# Side-chain swaps in a nanobody against a Hyphomonas toxin

The target is a toxin from Hyphomonas, or possibly one domain of it. The binding site is mostly helical, with a short strand alongside, and mixes hydrophobic and charged side chains.

Target sequence: MNIDFSREAEADIAAINRNGIRLFGVQQAQKYATEMAEAFRFIAEYPLASPVRNELDRPVRVRLFGSHVILYEIREEVALILRIRHGHEDWSAD

Starting nanobody: QVQLVESGGGLVQAEGSLRLSCLVSGDTSNFYFMGWYRQAPGKQREFVARIVAGRFTDYADSVRGRFTISKDNSKKTLYLQMGSLQPEDTAVYYCRLYDDGEYWGQGTQVTVSS

Here is the predicted structure of the unmutated complex.
Amino acid sequence: MNIDFSREAEADIAAINRNGIRLFGVQQAQKYATEMAEAFRFIAEYPLASPVRNELDRPVRVRLFGSHVILYEIREEVALILRIRHGHEDWSAD
Amino acid sequence: QVQLVESGGGLVQAEGSLRLSCLVSGDTSNFYFMGWYRQAPGKQREFVARIVAGRFTDYADSVRGRFTISKDNSKKTLYLQMGSLQPEDTAVYYCRLYDDGEYWGQGTQVTVSS
């Protein structure tokens, strides 16, 4: 399935990578970006495998990678990446 | 402060090949959302290819299987390998980087003759 990105998702990706470089250095940020890319490949190959979350107004699917959550929906044979949000402080609060 | 400079365009015969380059200069280390767009005369700028998170690549359906996007982080350069070129690929090709906002190059002309 084709993937596309919202403007908000583009900004989320850029921010994650910038913060990763600043906080953990370039090598760790590259490793994390590889995990993100694998998550996009999984969504493209298996767009219906990720669970739907009914807390939202529409069927939004959720895919985890690292400490982040990819929110996407399927629109007319395209997997649209809506947001990439930080998990609920599971790596910073605990 | 960030500048993008495209090169490698030119005149080529149908079924020919070209390799475009986009050199990133200036004060940025975030090269994780880059892409190529093109604009033919009288048309809107359209998506061609993108590379996201360093390794995820995506293509417009019109170029899939003919074009390959890649980057060399050590040279700060994004590439577009264009094969099996057709007259409808004639356009100005633009490099795009998303970091704390959008950055665009000035473009490089690709002309494909029959």

Residues are numbered sequentially along each chain, not by an antibody scheme, and the nanobody's binding loops are CDR1, CDR2 and CDR3. All structures are models, and their effects on binding are computed, not measured. Each mutant is built on and compared with the working design, the best one so far.

## Arg55Asn

What happens when Arg55, in the nanobody's CDR2, becomes asparagine? Predicted binding is improved, and this becomes the working design. Arginine packed against and hydrogen-bonded to target Thr34. Asparagine gives that up, but keeps a backbone hydrogen bond to target Arg41 and adds a side-chain one. A neutral amide plausibly suits that positive neighbour better than another arginine does.

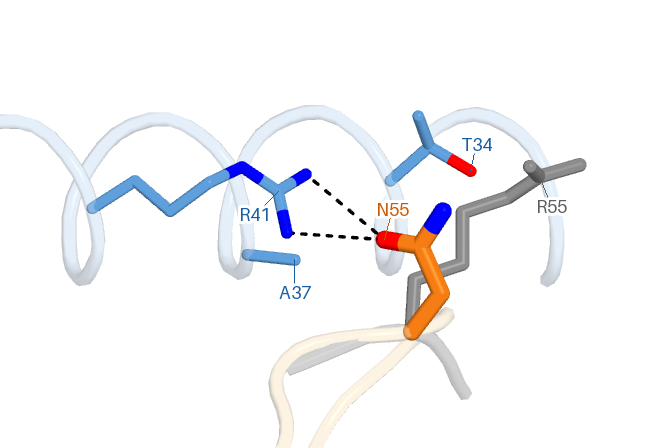
Arg55Asn beside target Thr34, Ala37 and Arg41, with the old side chain gray, the new one orange and the target's residues blue. Here and below, any dashes link polar atoms that lie close in one sampled model; the text goes by what most predictions agree on, which may be fewer bonds.

## Phe33Tyr

Does a hydroxyl on the CDR1 ring at position 33 matter? The swap is predicted to be helpful and is carried forward. Tyrosine keeps phenylalanine's packing against target Phe5, Glu10 and Ile13 and adds a hydrogen bond to Glu10. That bond is the likely gain, although binder Tyr32 loses one to target Gln30.

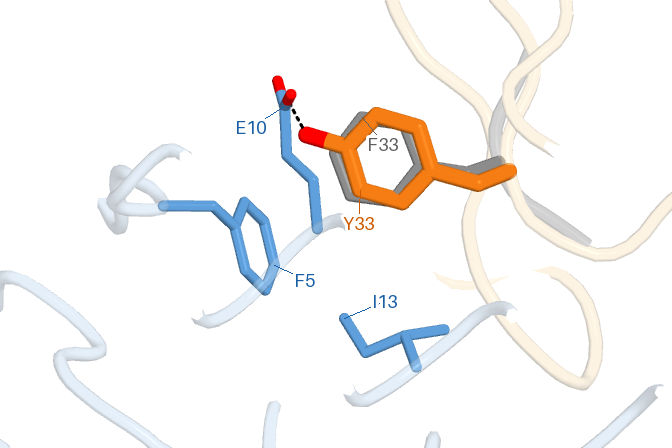
Phe33Tyr with target Phe5, Glu10 and Ile13.

## Tyr33Arg

Can arginine stand in for that tyrosine? It comes out far behind in the prediction, so tyrosine stays. A positive charge might seem a match for target Glu10, but the modelling finds no reliable arrangement, leaving no new contacts to interpret.

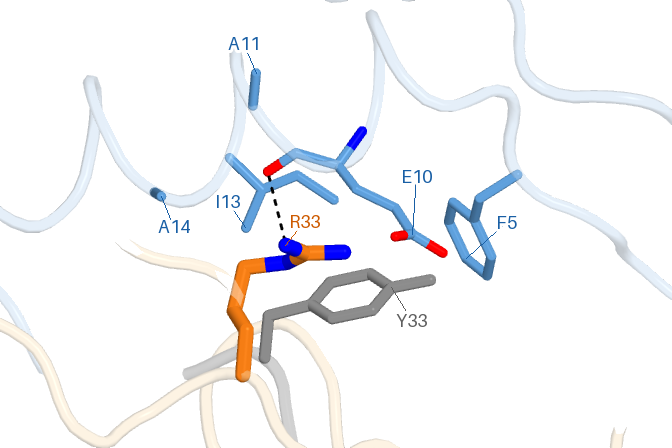
Tyr33Arg with target Phe5, Glu10, Ile13 and Ala14.

## Ala53Val

How does valine fare at position 53 in CDR2? The mutant is predicted to bind much more weakly and is dropped. Alanine sat against target Ala33, Met36 and Ala37. Valine reaches Ile13 and Asn17 but loses Ala37, while binder Val52 loses its contact with target Phe40. The branched side chain probably pushes the loop out of a close fit.

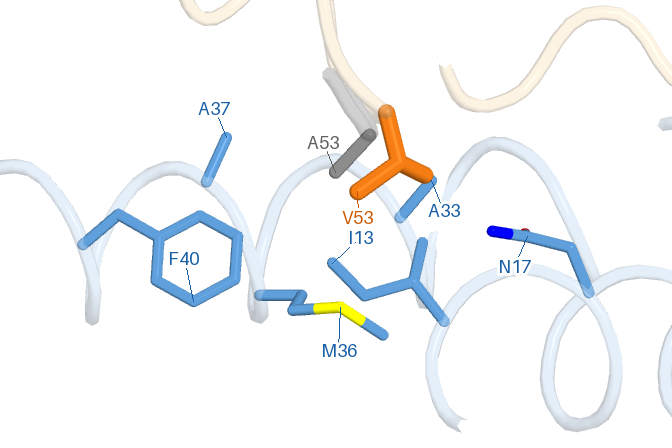
Ala53Val among target Ile13, Asn17, Ala33, Met36 and Ala37.

## Tyr98Pro

What does proline do at position 98 in CDR3? Predicted binding is reduced, and the swap is not kept. Tyrosine covered target Glu10, Ala11 and Ala14, whereas proline touches only Glu10. A new salt bridge from binder Asp100 to target Arg18 does not compensate. Lost packing or proline's constrained backbone could be responsible.

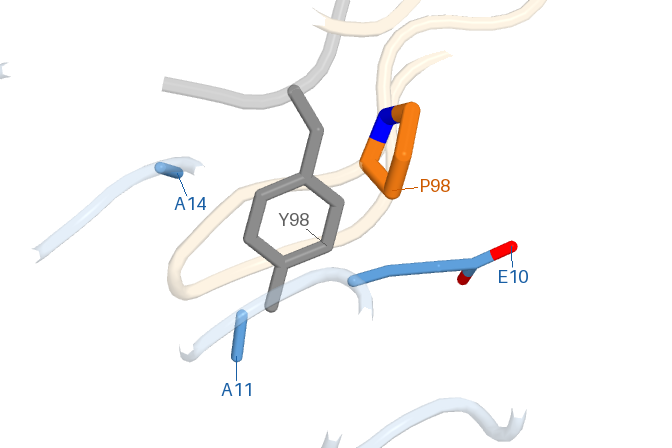
Tyr98Pro with target Glu10, Ala11 and Ala14.

## Tyr33Gly

What if CDR1 position 33 has no side chain? Glycine is far inferior by the score, so tyrosine remains. The packing on target Phe5, Glu10 and Ile13 disappears, along with the hydrogen bond. Binder Arg50 picks up a salt bridge to Glu10, but that appears a poor substitute for direct contact from this position.

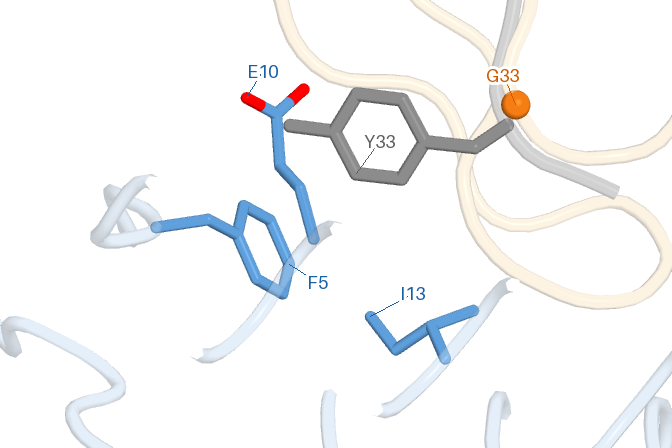
Tyr33Gly with target Phe5, Glu10 and Ile13.

## Ser29Tyr + Asn30Phe + Phe56Leu

How do two new rings in CDR1 combine with the removal of one from CDR2? Predicted binding is greatly reduced, and none of the swaps is kept. Tyr29 packs on target Ile21 and Val26, where serine only grazed Ile21. Phe30 loses asparagine's hydrogen bond to the target Ala14 backbone and its packing on Arg18. Leu56 holds target Phe40 and Arg41 but lets go of Ile3, Phe5 and Ala37. Either set of losses could explain the result.

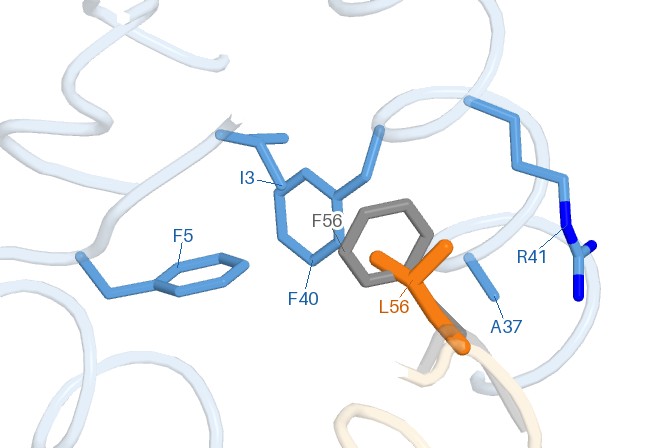
Phe56Leu with target Ile3, Phe5, Ala37, Phe40 and Arg41.

## Val52Tyr

Is there room for tyrosine at CDR2 position 52? The mutant comes out behind in the prediction, so valine stays. Valine touched target Phe5, Ile13 and Phe40. Tyrosine leaves Phe5, spreads onto Ala33, Met36 and Ala37, and hydrogen-bonds to Asn17. Meanwhile binder Ala53 loses Met36 and Ala37, and binder Tyr33 loses Ile13, suggesting that the ring gains contacts at its neighbours' expense.

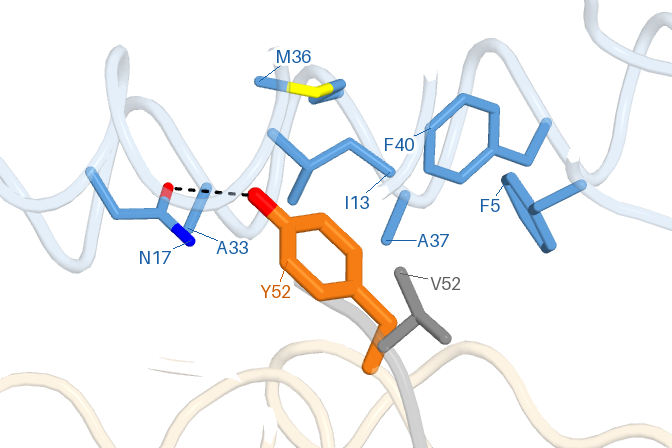
Val52Tyr among target Phe5, Ile13, Asn17, Met36 and Phe40.

## Tyr32Asp + Tyr33His + Val52Leu

What if both CDR1 tyrosines become smaller polar residues while CDR2 takes a leucine? The combination is predicted to be very harmful and is discarded. Asp32 hydrogen-bonds to target Asn17 but loses tyrosine's packing on Asn17 and Ala33. His33 keeps only target Glu10, and Leu52 only Phe5. Widespread loss of hydrophobic contact is the likely cost, though no single swap can be blamed.

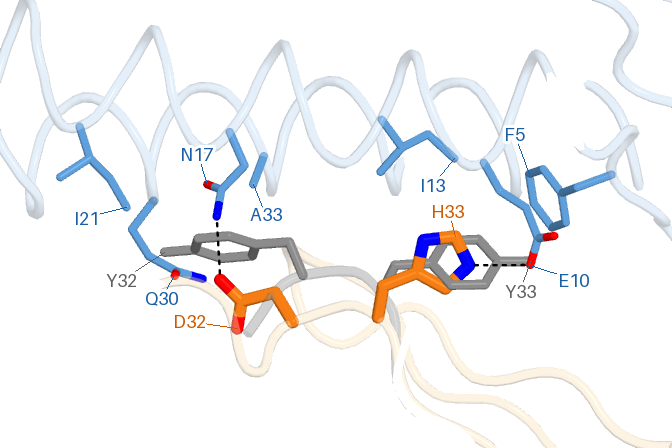
Tyr32Asp + Tyr33His with target Phe5, Glu10, Ile13, Asn17 and Ala33.

## Tyr32His

Does histidine serve at CDR1 position 32? It is predicted to bind more weakly, and tyrosine is retained. Histidine still packs on target Asn17 and adds a hydrogen bond to it, but no longer touches target Ala33. Nonpolar contact may matter more here than the extra bond.

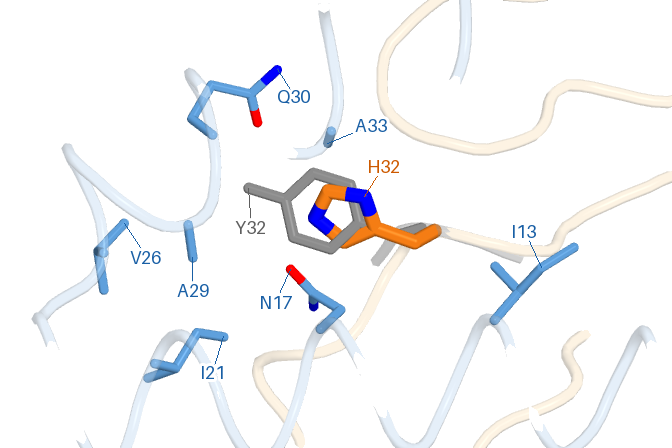
Tyr32His with target Asn17, Gln30 and Ala33.

## Ala53Met

Would flexible methionine fit at CDR2 position 53? It is much inferior by the score, so alanine stays. Like valine, it reaches target Asn17 and loses Ala37, and this time binder Val52 loses target Ile13. With branched and unbranched side chains both faring poorly, size seems to be the problem.

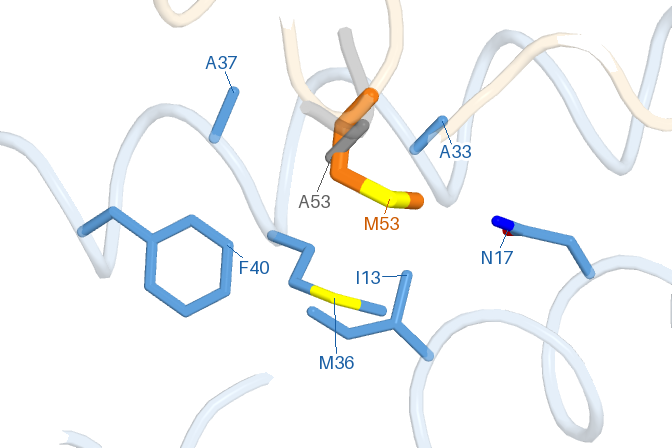
Ala53Met among target Asn17, Ala33, Met36 and Ala37.

## Ser29Thr

Does an extra methyl group at CDR1 position 29 register? Predicted binding is essentially unchanged, and the working design keeps serine. Both residues merely brush target Ile21, as expected for a small change at the interface's edge.

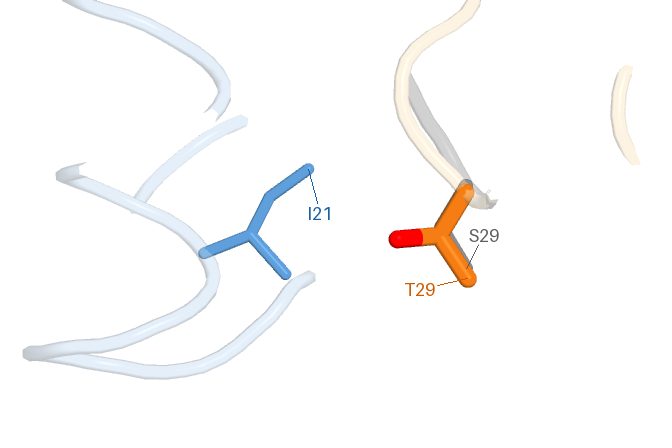
Ser29Thr beside target Ile21.

## Gly54Ala + Asp58Asn + Tyr98Val

What comes of two swaps in CDR2 and one in CDR3? The mutant is predicted to bind more tightly, and all three join the working design. Ala54 keeps glycine's backbone hydrogen bond to target Ala33, drops the one to Arg41, and adds packing on Ala33 and Thr34. Asn58 hydrogen-bonds to the backbone of target Ile3, which aspartate hardly touched, and removes a negative charge near target Asp4. Binder Tyr32 also regains its bond to target Gln30.

Val98 touches only target Glu10, as proline did, so tyrosine's wider packing seems dispensable, at least in this combination. The credit cannot be assigned to any one swap.

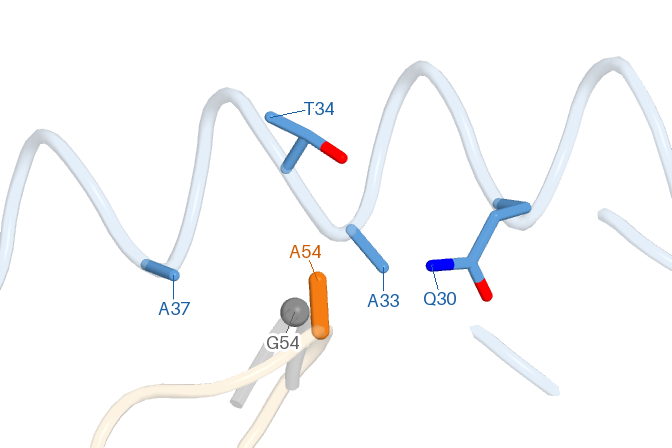
Gly54Ala with target Gln30, Ala33, Thr34 and Ala37.

## Tyr32Leu + Tyr33Trp + Arg96Lys

How do leucine and tryptophan in CDR1 work with lysine in CDR3? Together they come out far behind in the prediction and are set aside. Leu32 trades target Gln30 for Ile13. Trp33 packs only on target Glu10, losing Phe5, Ile13 and the hydrogen bond. Lys96, like arginine, pairs with Glu10 and lies near the like-charged target Arg7. The contacts point toward position 33, but this mutant does not isolate it.

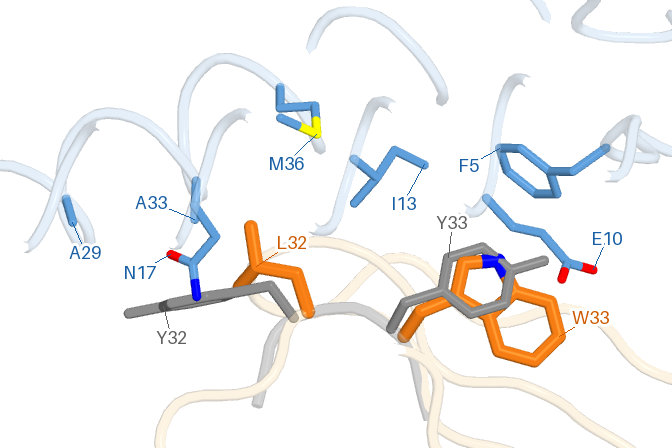
Tyr32Leu + Tyr33Trp with target Phe5, Glu10, Ile13, Asn17 and Ala33.

## Tyr33His

What does histidine do on its own at CDR1 position 33? The swap is predicted to be harmful, so tyrosine stays. The smaller ring touches target Glu10 without hydrogen-bonding to it and misses Phe5 and Ile13. It appears to supply neither tyrosine's hydrophobic coverage nor its polar anchor.

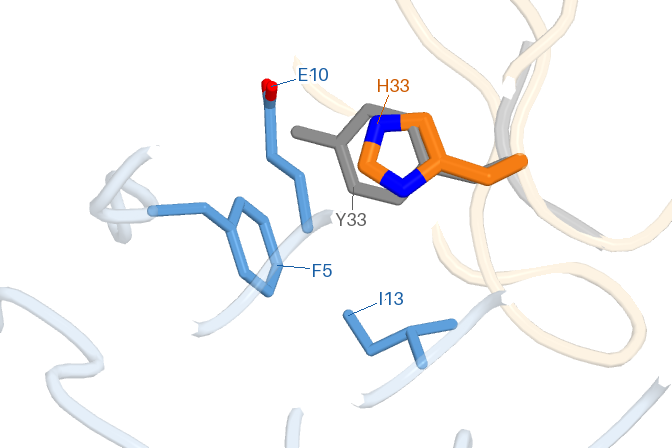
Tyr33His with target Phe5, Glu10 and Ile13.

## Tyr33Ser

And serine at the same position? Predicted binding is about the same, and the working design stands. Serine gives up the ring's packing, but hydrogen-bonds to the backbone of target Glu10 and touches Ala14. Binder Arg50 packs on Glu10 and forms a salt bridge with it. Glycine allowed that bridge too, so serine's own contacts may make the difference. A ring is evidently not the only option.

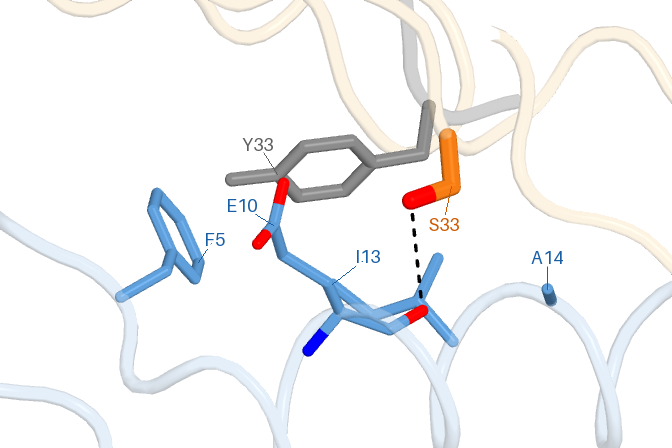
Tyr33Ser with target Phe5, Glu10, Ile13 and Ala14.

## Ala53Phe + Ala54Trp + Val98Asn

What follows from two aromatic residues in CDR2 plus asparagine in CDR3? The mutant is predicted to bind far more weakly and is dropped. Phe53 reaches target Ile13 and Asn17 but loses Ala37. Trp54 loses the backbone bond to target Ala33 and only skims Thr34. Asn98 replaces packing on target Glu10 with a hydrogen bond. Binder Asn30 and Tyr32 lose hydrogen bonds too, consistent with bulk in CDR2 disturbing the fit, although the swaps cannot be separated.

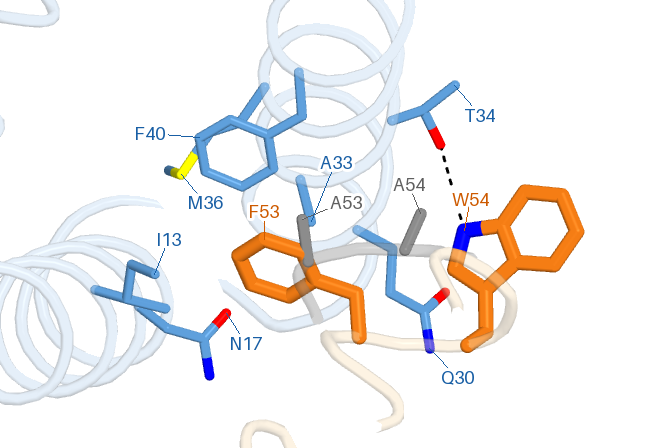
Ala53Phe + Ala54Trp with target Ile13, Asn17, Ala33, Thr34 and Met36.

## Tyr32Met

Can methionine replace the ring at CDR1 position 32? The swap is predicted to be harmless but brings no clear gain, so tyrosine stays. Methionine loses the hydrogen bond and packing with target Gln30, keeps Asn17 and Ala33, and adds Ile13 and Met36. Set beside histidine, this suggests that nonpolar reach matters more than aromaticity.

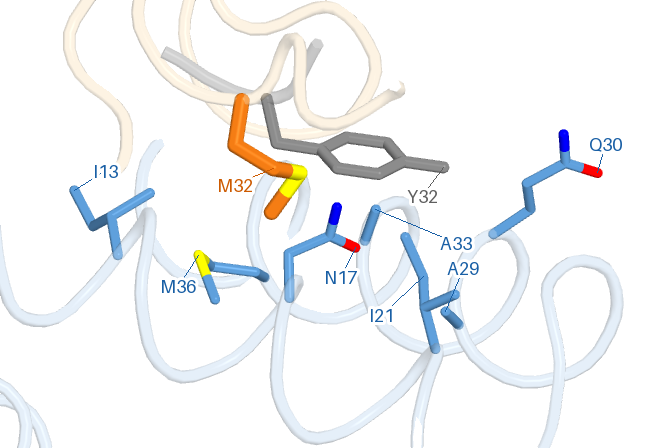
Tyr32Met among target Ile13, Asn17, Gln30, Ala33 and Met36.

## The resulting design

The best design overall carries Phe33Tyr + Gly54Ala + Arg55Asn + Asp58Asn + Tyr98Val. It is far superior to the start by the score, and its interface is modelled with confidence.

Final nanobody: QVQLVESGGGLVQAEGSLRLSCLVSGDTSNFYYMGWYRQAPGKQREFVARIVAANFTNYADSVRGRFTISKDNSKKTLYLQMGSLQPEDTAVYYCRLVDDGEYWGQGTQVTVSS

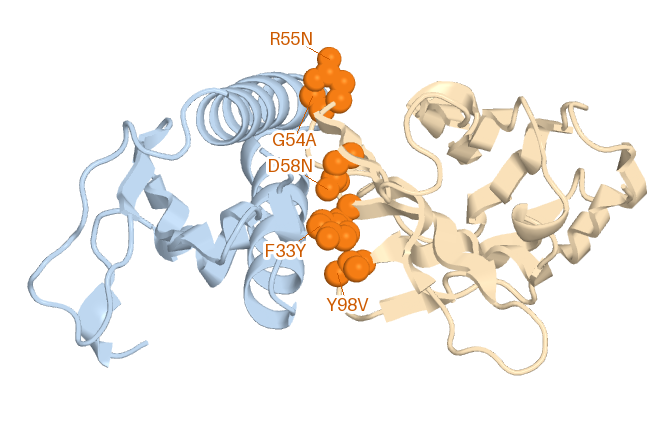
The whole final complex, with the target pale blue, the binder pale orange and the side chains that differ from the start as orange spheres.

## What this target wants from a binder

The predictions favor a closely fitted CDR2. Binder Val52 and Phe56 cover the hydrophobic patch around target Phe5 and Phe40, while small Ala53 sits against target Ala33, Met36 and Ala37. Neutral Asn55 suits target Arg41. Ala54 and Asn58 are supported only in combination with Val98.

In CDR1, they favor tyrosine at binder position 33, packing on target Phe5 and Ile13 while hydrogen-bonding to Glu10, with serine a comparable alternative. Position 32 does best with tyrosine or methionine reaching target Asn17 and Ala33.

Salt bridges complete the modelled interface, joining binder Arg50, Arg96, Asp99 and Glu102 to target Asp4, Glu10, Arg18 and Arg7 respectively, though none was tested alone.

The predictions argue against enlarging binder position 53, and against tyrosine at 52, histidine at 32 or 33, glycine or arginine at 33, and proline at 98. Extra contacts offer little when they displace those of neighbouring residues.